Target, a DUF433 domain-containing protein from the Terrabacteria group: MPLPWIEKSQPEWNFLVSRPHKWRKQLYIKGTKIPASTVWSGTRTNKLTPEEAAENWDIPLKAVLEAIKYCEQNRDLLKMEALEERHLLEAAGIICEPEDSH

Starting nanobody (VHH): QVQLQESGGGLVQAGGSLRLSCTASGRTIGDYWMGWFRQAPGKDREFVAAIFWSFGITDNAGSVKGRFTISRDNAKNTVYLQMNSLKPEDTAVYYCAAFRYSYDDDDEYEAYWGQGTQVTVSS

Predicted structure:
Amino acid sequence: MPLPWIEKSQPEWNFLVSRPHKWRKQLYIKGTKIPASTVWSGTRTNKLTPEEAAENWDIPLKAVLEAIKYCEQNRDLLKMEALEERHLLEAAGIICEPEDSH
Amino acid sequence: QVQLQESGGGLVQAGGSLRLSCTASGRTIGDYWMGWFRQAPGKDREFVAAIFWSFGITDNAGSVKGRFTISRDNAKNTVYLQMNSLKPEDTAVYYCAAFRYSYDDDDEYEAYWGQGTQVTVSS
């Protein structure tokens, strides 16, 4: 690892870990900054086999399989994180509601 | 890393309808918010509508709520903006965009923009 990472092992996952984060609570691929949902969603969107996904993110095949399983088990958490991201983008001025006339 | 191409703009009479399309390419669009912004001459760019690709969660600006609908087609990697009951005030260049926060830094975001497509609503 080029940078030190604070990882906390999870008993049921060999390749997924928790990491301190201001608002993301999902698990991450062990030894990386890649959220499990990035592997899961990218694999689906790009129609990758798990083997192709492992090559694409340079991670073990078993990590891809765990990310997919974890994300399917935790869809509600991932939806809530997408909504939190939306709020943060709005707060940063990236997504701004037009000012209404009131 | 994400490339966006809009189409479907044009001239339409008030009360009419138009559908914009935005086709995305890139391996990570599943974890992006994708959507539409618009900019009229001399005004700031403003948010219109967005969808979170993986779950189809949508959000619309108040000014277009009930008139515009955002949707997606996974097979074509395309986001649509269906615009109904168009008003002259909707006249603008419409931009497709994709955005998310960087995984490397909580305070950084990634944004990708299309080139824009003109929508003109005549009275």

The site combines two helical regions of the target, around Thr38 and from Arg75 to Leu89, with loops around Trp23 and Ile95. The binder's CDR1 and CDR2 lie mainly against the helices, CDR3 reaches from the helices to both loops, and the framework meets the Ile95 loop.

Every structure and binding effect described here is predicted by computation, and none is measured. Numbering is sequential along each chain and follows no antibody scheme. Substituted residues always belong to the binder, and the partners they touch belong to the target.

## Candidate 1

W33Y+F55L+Y103W+D106E alters all three CDRs. Trp33 hydrogen-bonds to the target's Ala82 backbone, Phe55 lies against Trp40, Arg75, Leu78 and Lys79, Tyr103 bonds to Thr38, and Asp106 bonds to His21.

The candidate scores below the starting design. Those hydrogen bonds disappear, Leu55 misses Arg75, and Glu106 has no lasting partner. Any of these losses could contribute.

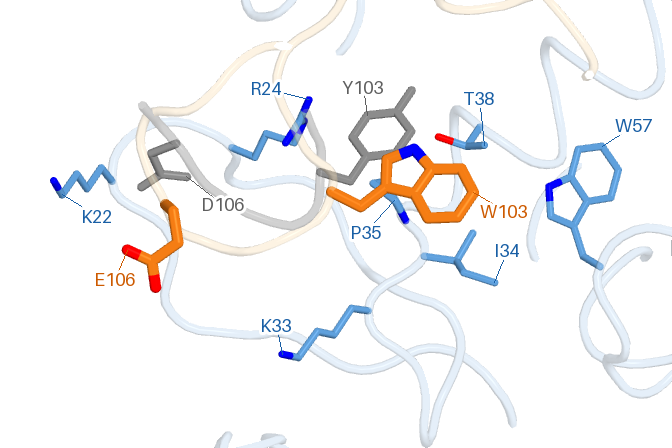
Y103W+D106E near target Lys22, Pro35 and Thr38, with old side chains gray, new ones orange and target residues blue. Dashes in these pictures mark polar contacts in a single prediction; a bond that most other predictions lack is treated as absent in the text.

## Candidate 2

F52N replaces a ring resting on target Ala82 with a small amide. It scores below the start. Asn52 hardly reaches Ala82, the binder shifts, and its Arg27 loses hydrogen bonds to target Asn46 and Asn56. A polar amide probably covers the alanine's methyl group poorly.

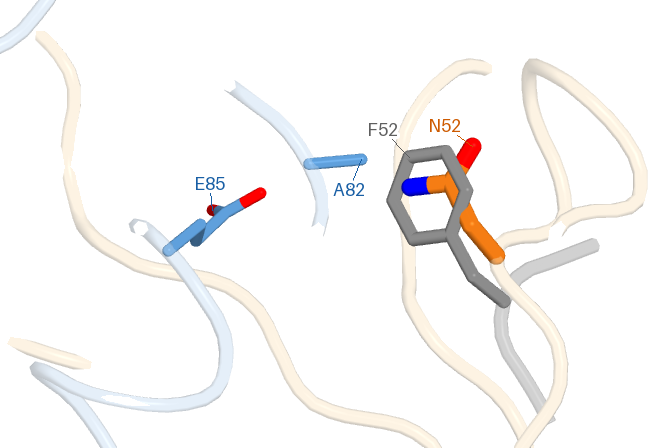
F52N beside target Ala82 and Glu85.

## Candidate 3

D31N+Y103F changes two residues that hydrogen-bond to target Thr38. The pair scores level with the start, which stays the running best. Asn31 bonds to Ser37 and Thr38, while Phe103 keeps the ring against Arg24 and Pro35 and adds a backbone bond to Tyr28. The tyrosine hydroxyl seems dispensable, at least alongside Asn31.

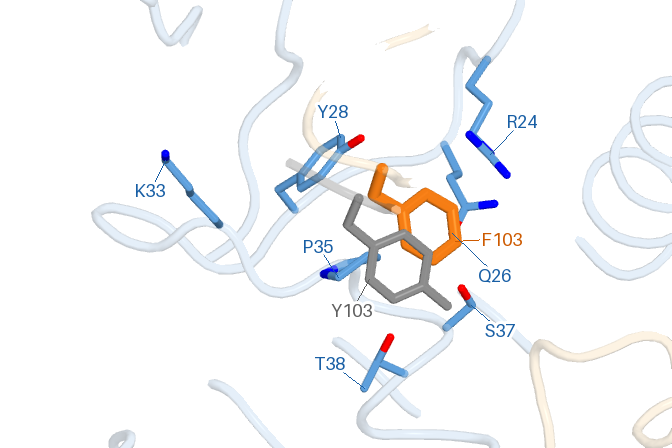
Y103F among target Arg24, Tyr28, Pro35 and Thr38.

## Candidate 4

D31R+F52W+I57V+D59H replaces Asp31, bonded to target Thr38; Phe52 and Ile57, resting on Ala82 and Lys79; and Asp59, salt-bridged to Arg86.

This set scores far below the start, and no reliable pose emerges. Removing two acids and adding bulk could disrupt the fit along the helices, but there are no dependable contacts to confirm it.

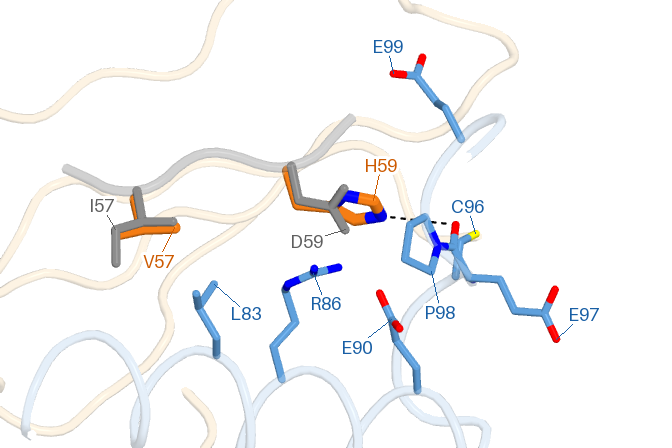
D59H+I57V with target Leu83, Arg86 and Glu90.

## Candidate 5

In G30Q+Y103W, the glycine only grazes target Ser41 and Thr45, while the tyrosine meets Arg24, Pro35 and Thr38. The result scores below the start.

Gln30 settles against Ser41, Gly42 and Thr45, but neighbouring binder residues Arg27 and Ile29 lose contacts. Trp103 bonds to Thr38 yet trades Arg24 for Ile34, as in candidate 1. Either a disturbed CDR1 or the larger ring may be responsible.

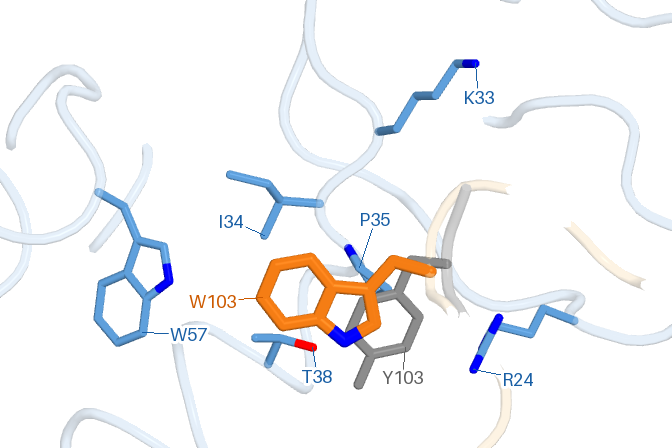
Y103W near target Arg24, Ile34, Pro35 and Thr38.

## Candidate 6

Y109R exchanges a CDR3 tyrosine lying on target Ile94 for arginine. It scores above the start and becomes the running best.

The pose shifts, with Arg109 lying along target Leu89 and Ala92 and hydrogen-bonding to the Ala92 backbone. Arginine plausibly suits this helix end because its aliphatic stem covers nonpolar side chains while its tip reaches an exposed carbonyl. Some CDR1 contacts are lost, apparently at a tolerable cost.

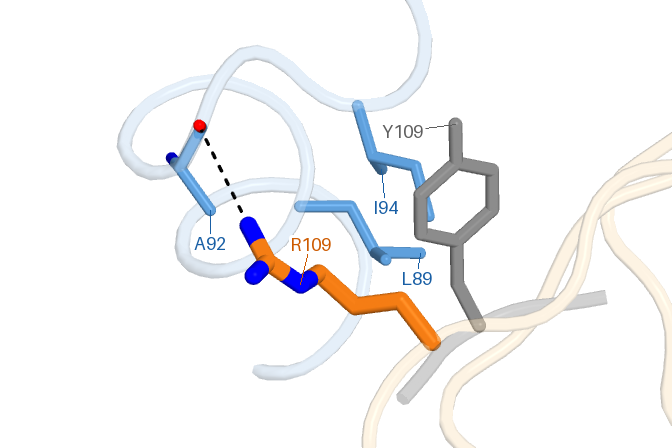
Y109R beside target Leu89, Ala92 and Ile94.

## Candidate 7

D31Y+W33R replaces the aspartate bonded to target Thr38 and the tryptophan against Ala82 and Arg86. The candidate scores far below the running best and cannot be placed with confidence. Arg33 might be repelled by target Arg86, or Tyr31 might be too bulky for its site.

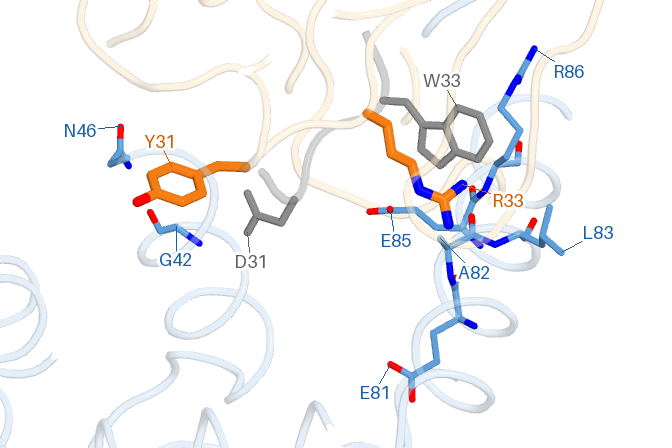
W33R+D31Y laid onto the earlier design's pose, near target Gly42, Ala82, Glu85 and Arg86.

## Candidate 8

F52I puts a branched aliphatic side chain in place of the ring on target Ala82. This scores below the running best. Ile52 still touches Ala82, though binder Thr28 leaves target Gly42. Taken with F52N, this suggests that the ring's size or flat shape matters beyond hydrophobicity alone.

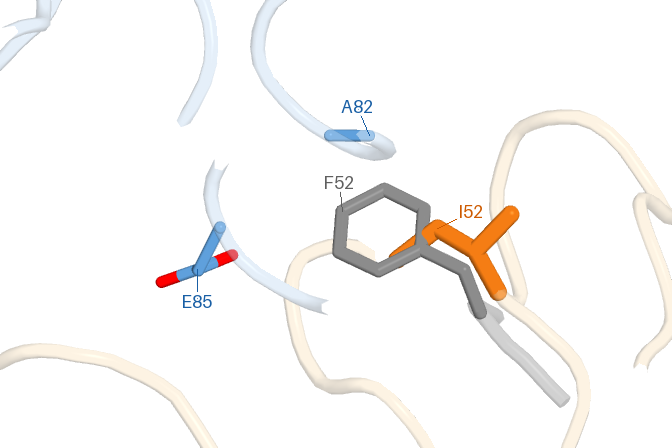
F52I next to target Ala82 and Glu85.

## Candidate 9

G30S+F99L changes the glycine skimming target Ser41 and Thr45 and the phenylalanine on Leu89. Together they score below the running best.

Ser30 gains a hydrogen bond to Ser41 and Leu99 retains Leu89, but binder Thr28 loses target Gly42. The contacts do not clearly explain the drop, which might reflect the loss of glycine's flexibility or of the ring.

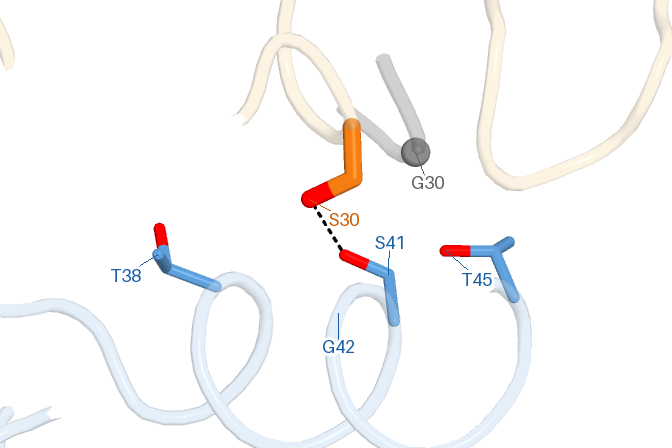
G30S near target Ser41, Gly42 and Thr45.

## Candidate 10

S102T+D106P falls in CDR3, where Ser102 makes a backbone hydrogen bond to target Arg24 and Asp106 now has no stable partner. The pair scores above the running best and is carried forward.

Thr102 keeps the bond, Pro106 rests against target His21 and Lys22, and binder Ala111 reaches target Ile95. Both new residues restrict backbone motion and may steady the loop, though their effects are not separated.

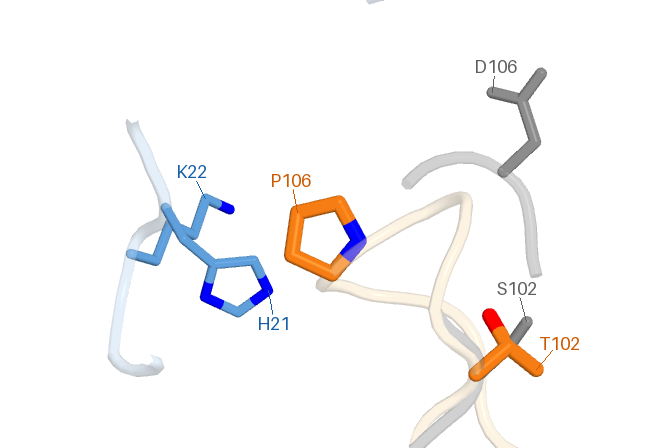
D106P+S102T with target His21 and Lys22, the old binder laid onto the new pose.

## Candidate 11

D31S+I57E+A111V involves Asp31, bonded to target Thr38; Ile57, against Lys79 and Leu83; and Ala111, on Ile95. It scores far below the running best.

Ser31 loses the Thr38 bond, Glu57 keeps only Leu83, and Val111 moves to Ile94. Binder Tyr101 and Thr102 also lose their backbone bonds to target Arg24. Both the missing bonds and a charge beside leucine are plausible costs.

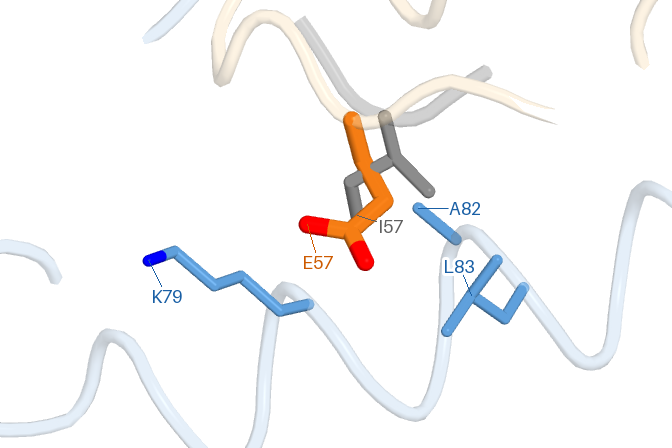
I57E beside target Lys79, Ala82 and Leu83.

## Candidate 12

In D104E+E108K+A111H, Asp104 only brushes target Lys33, Glu108 has no consistent contact, and Ala111 touches Ile95. The candidate scores about even with the running best and is not kept. The new residues behave much like the old ones, so these positions appear fairly tolerant, although binder Tyr103 loses its packing against target Thr38.

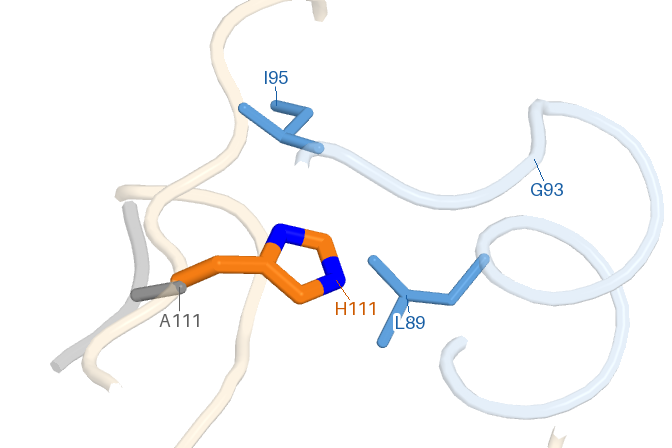
A111H near target Leu89, Gly93 and Ile95.

## Candidate 13

R27E+S54A+D104E+E108K repeats the substitutions at 104 and 108. It also changes Arg27, hydrogen-bonded to target Asn56, and Ser54, at the edge of Trp40 and Ser41. Scoring above the running best, it takes over with all four substitutions.

Glu27 loses the bond and none of the four makes a firm contact, so the contacts leave the gain unexplained. Candidate 12 hints that R27E or S54A matters, without isolating either.

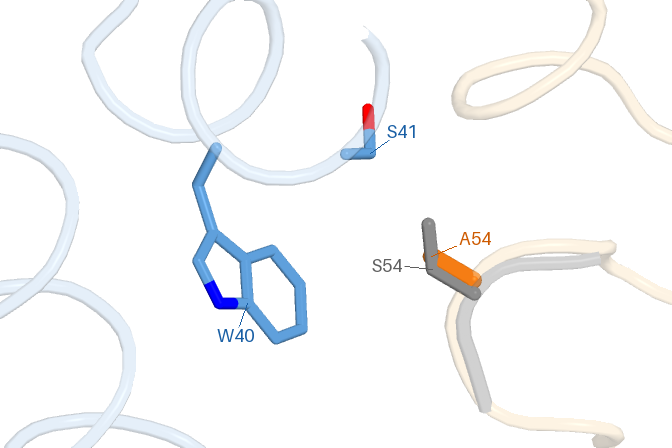
S54A beside target Trp40 and Ser41.

## Candidate 14

E104R reverses the charge of a residue in marginal contact with target Lys33. It scores on a par with the running best, and Glu104 stays. Arg104 finds no steady partner, which suggests that charge pairing with Lys33 adds little to predicted binding.

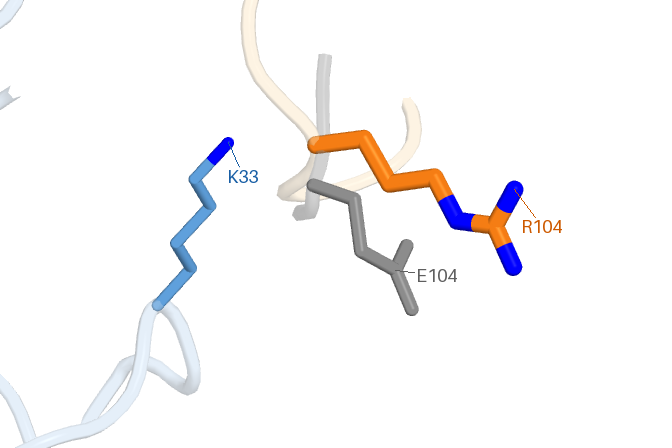
E104R with target Lys33.

## Candidate 15

W53F+F55N+D59G reworks CDR2. Trp53 grazes target Thr45, Phe55 sits among Trp40, Arg75, Leu78 and Lys79, and Asp59 pairs with Arg86 while lying near the like-charged Glu90.

The trio scores far below the running best and yields no trustworthy pose. Giving up both an aromatic anchor and a salt bridge is a likely cause, but the share of each is unknown.

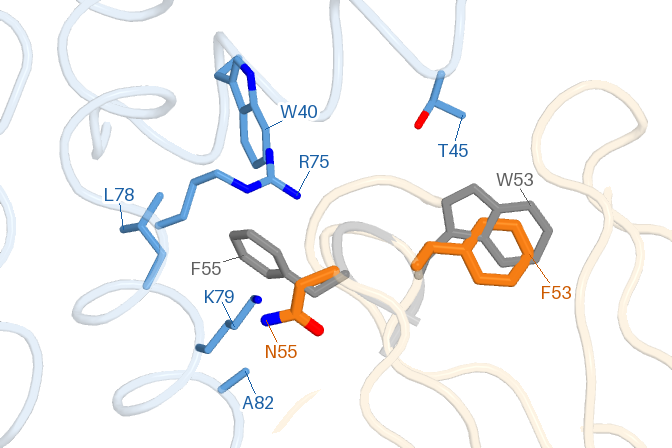
F55N+W53F laid onto the earlier design's pose, near target Trp40, Thr45, Leu78 and Lys79.

## Candidate 16

T28N+D31N+P106Q introduces amides where Thr28 touches target Gly42, Asp31 bonds to Thr38, and Pro106 rests on His21. This combination scores above the running best and replaces it.

Asn28 and Asn31 preserve the old contacts, while Gln106 lies against His21 and Lys22 and bonds to the Lys22 backbone. Binder Trp33 and Tyr103 gain hydrogen bonds to target Glu85 and Tyr28, respectively, though Arg109 loses its bond to Ala92. The richer polar network may explain the gain, which cannot be assigned to one substitution.

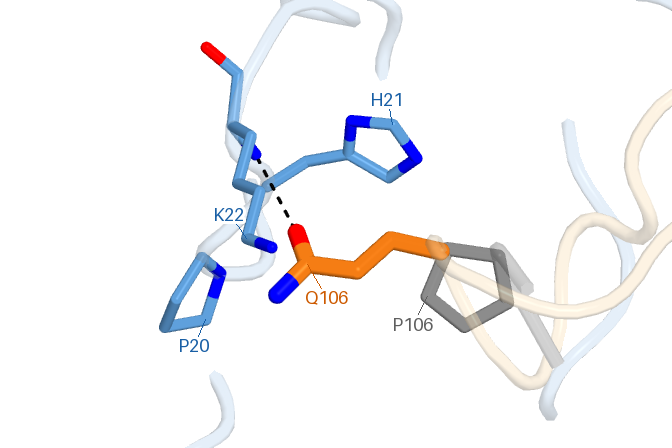
P106Q beside target Pro20, His21 and Lys22.

## Candidate 17

Y101P+K108D replaces a tyrosine nestled against target Trp23, Leu88 and Leu89, with backbone bonds to Arg24 and Glu85, and a lysine now touching Glu99. It scores far below the running best.

Pro101 scarcely meets the target, Asp108 has no lasting contact, and the binder moves. New polar contacts elsewhere do not compensate. Proline lacks both the aromatic ring and a backbone NH, making it the likelier cause, although Asp108 may also be repelled by target Glu99.

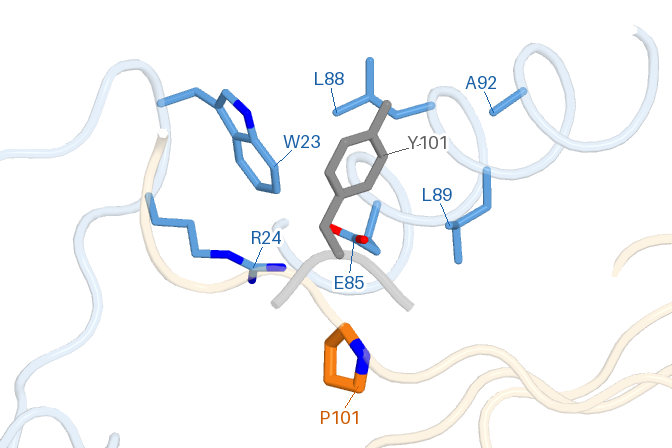
Y101P among target Trp23, Arg24, Glu85, Leu88 and Leu89.

## Candidate 18

F52N+R100Q+K108L changes Phe52, on target Ala82; Arg100, loosely near Glu85 and Leu89; and Lys108, against Glu99. The result scores far below the running best.

In a shifted pose, Gln100 bonds to target Thr38, but Asn52 makes only glancing contact, Leu108 has no steady partner, and binder Trp33 loses its bond to the Ala82 backbone. F52N, unfavorable alone in candidate 2, probably contributes again.

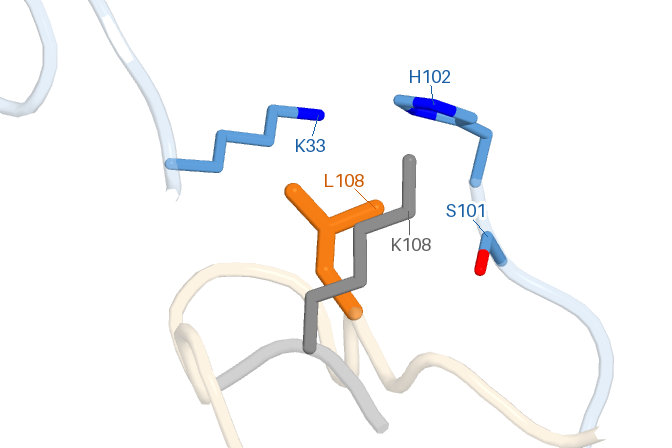
K108L with target Lys33, Ser101 and His102, the old binder laid onto the new pose.

## Final design

The overall best is candidate 16: QVQLQESGGGLVQAGGSLRLSCTASGENIGNYWMGWFRQAPGKDREFVAAIFWAFGITDNAGSVKGRFTISRDNAKNTVYLQMNSLKPEDTAVYYCAAFRYTYEDQDKREAYWGQGTQVTVSS

It carries R27E+T28N+D31N+S54A+S102T+D104E+D106Q+E108K+Y109R, scores far above the start, and has a confidently predicted interface.

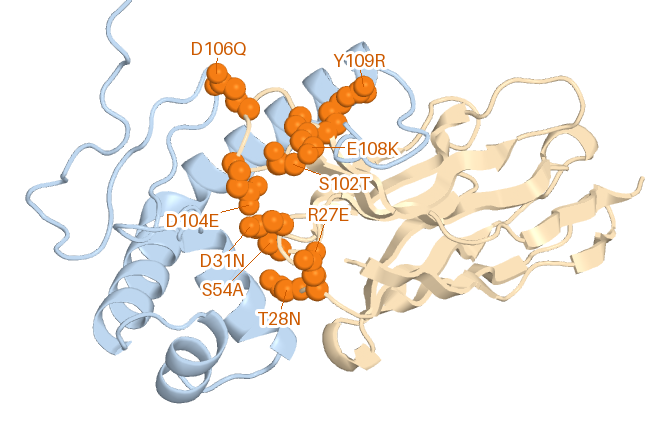
The final complex, with the target pale blue, the binder pale orange and side chains that differ from the start as orange spheres.

## What the target wants

The predictions favor an aromatic core along the target's helices: binder Trp33 and Phe52 around Ala82, Phe55 against Trp40 and Leu78, and Phe99 and Tyr101 by Leu89. Nonpolar Ile57 covers target Lys79 and Leu83, and acidic Asp59 pairs with Arg86. Of these, only Phe52 is tested alone, so support for the others comes from combined substitutions.

Around that core, the favored designs use hydrogen bonds, many involving backbone. Binder positions 101 to 103 hold target Arg24 and Tyr28, with tyrosine or phenylalanine acceptable at 103. Aspartate or asparagine at 31 reaches target Thr38, and glutamine at 106 reaches Lys22. Arginine at 109, the one gain traced to a single substitution, suits the helix end at target Ala92, while framework Phe37 and Trp113 cover nearby target Ile94. Position 104 accepts either charge.

The predictions disfavor asparagine or isoleucine at binder position 52. They also disfavor combinations that strip core rings, enlarge Gly30, remove the acid at 59, or place glutamate at 57, proline at 101 or tryptophan at 103.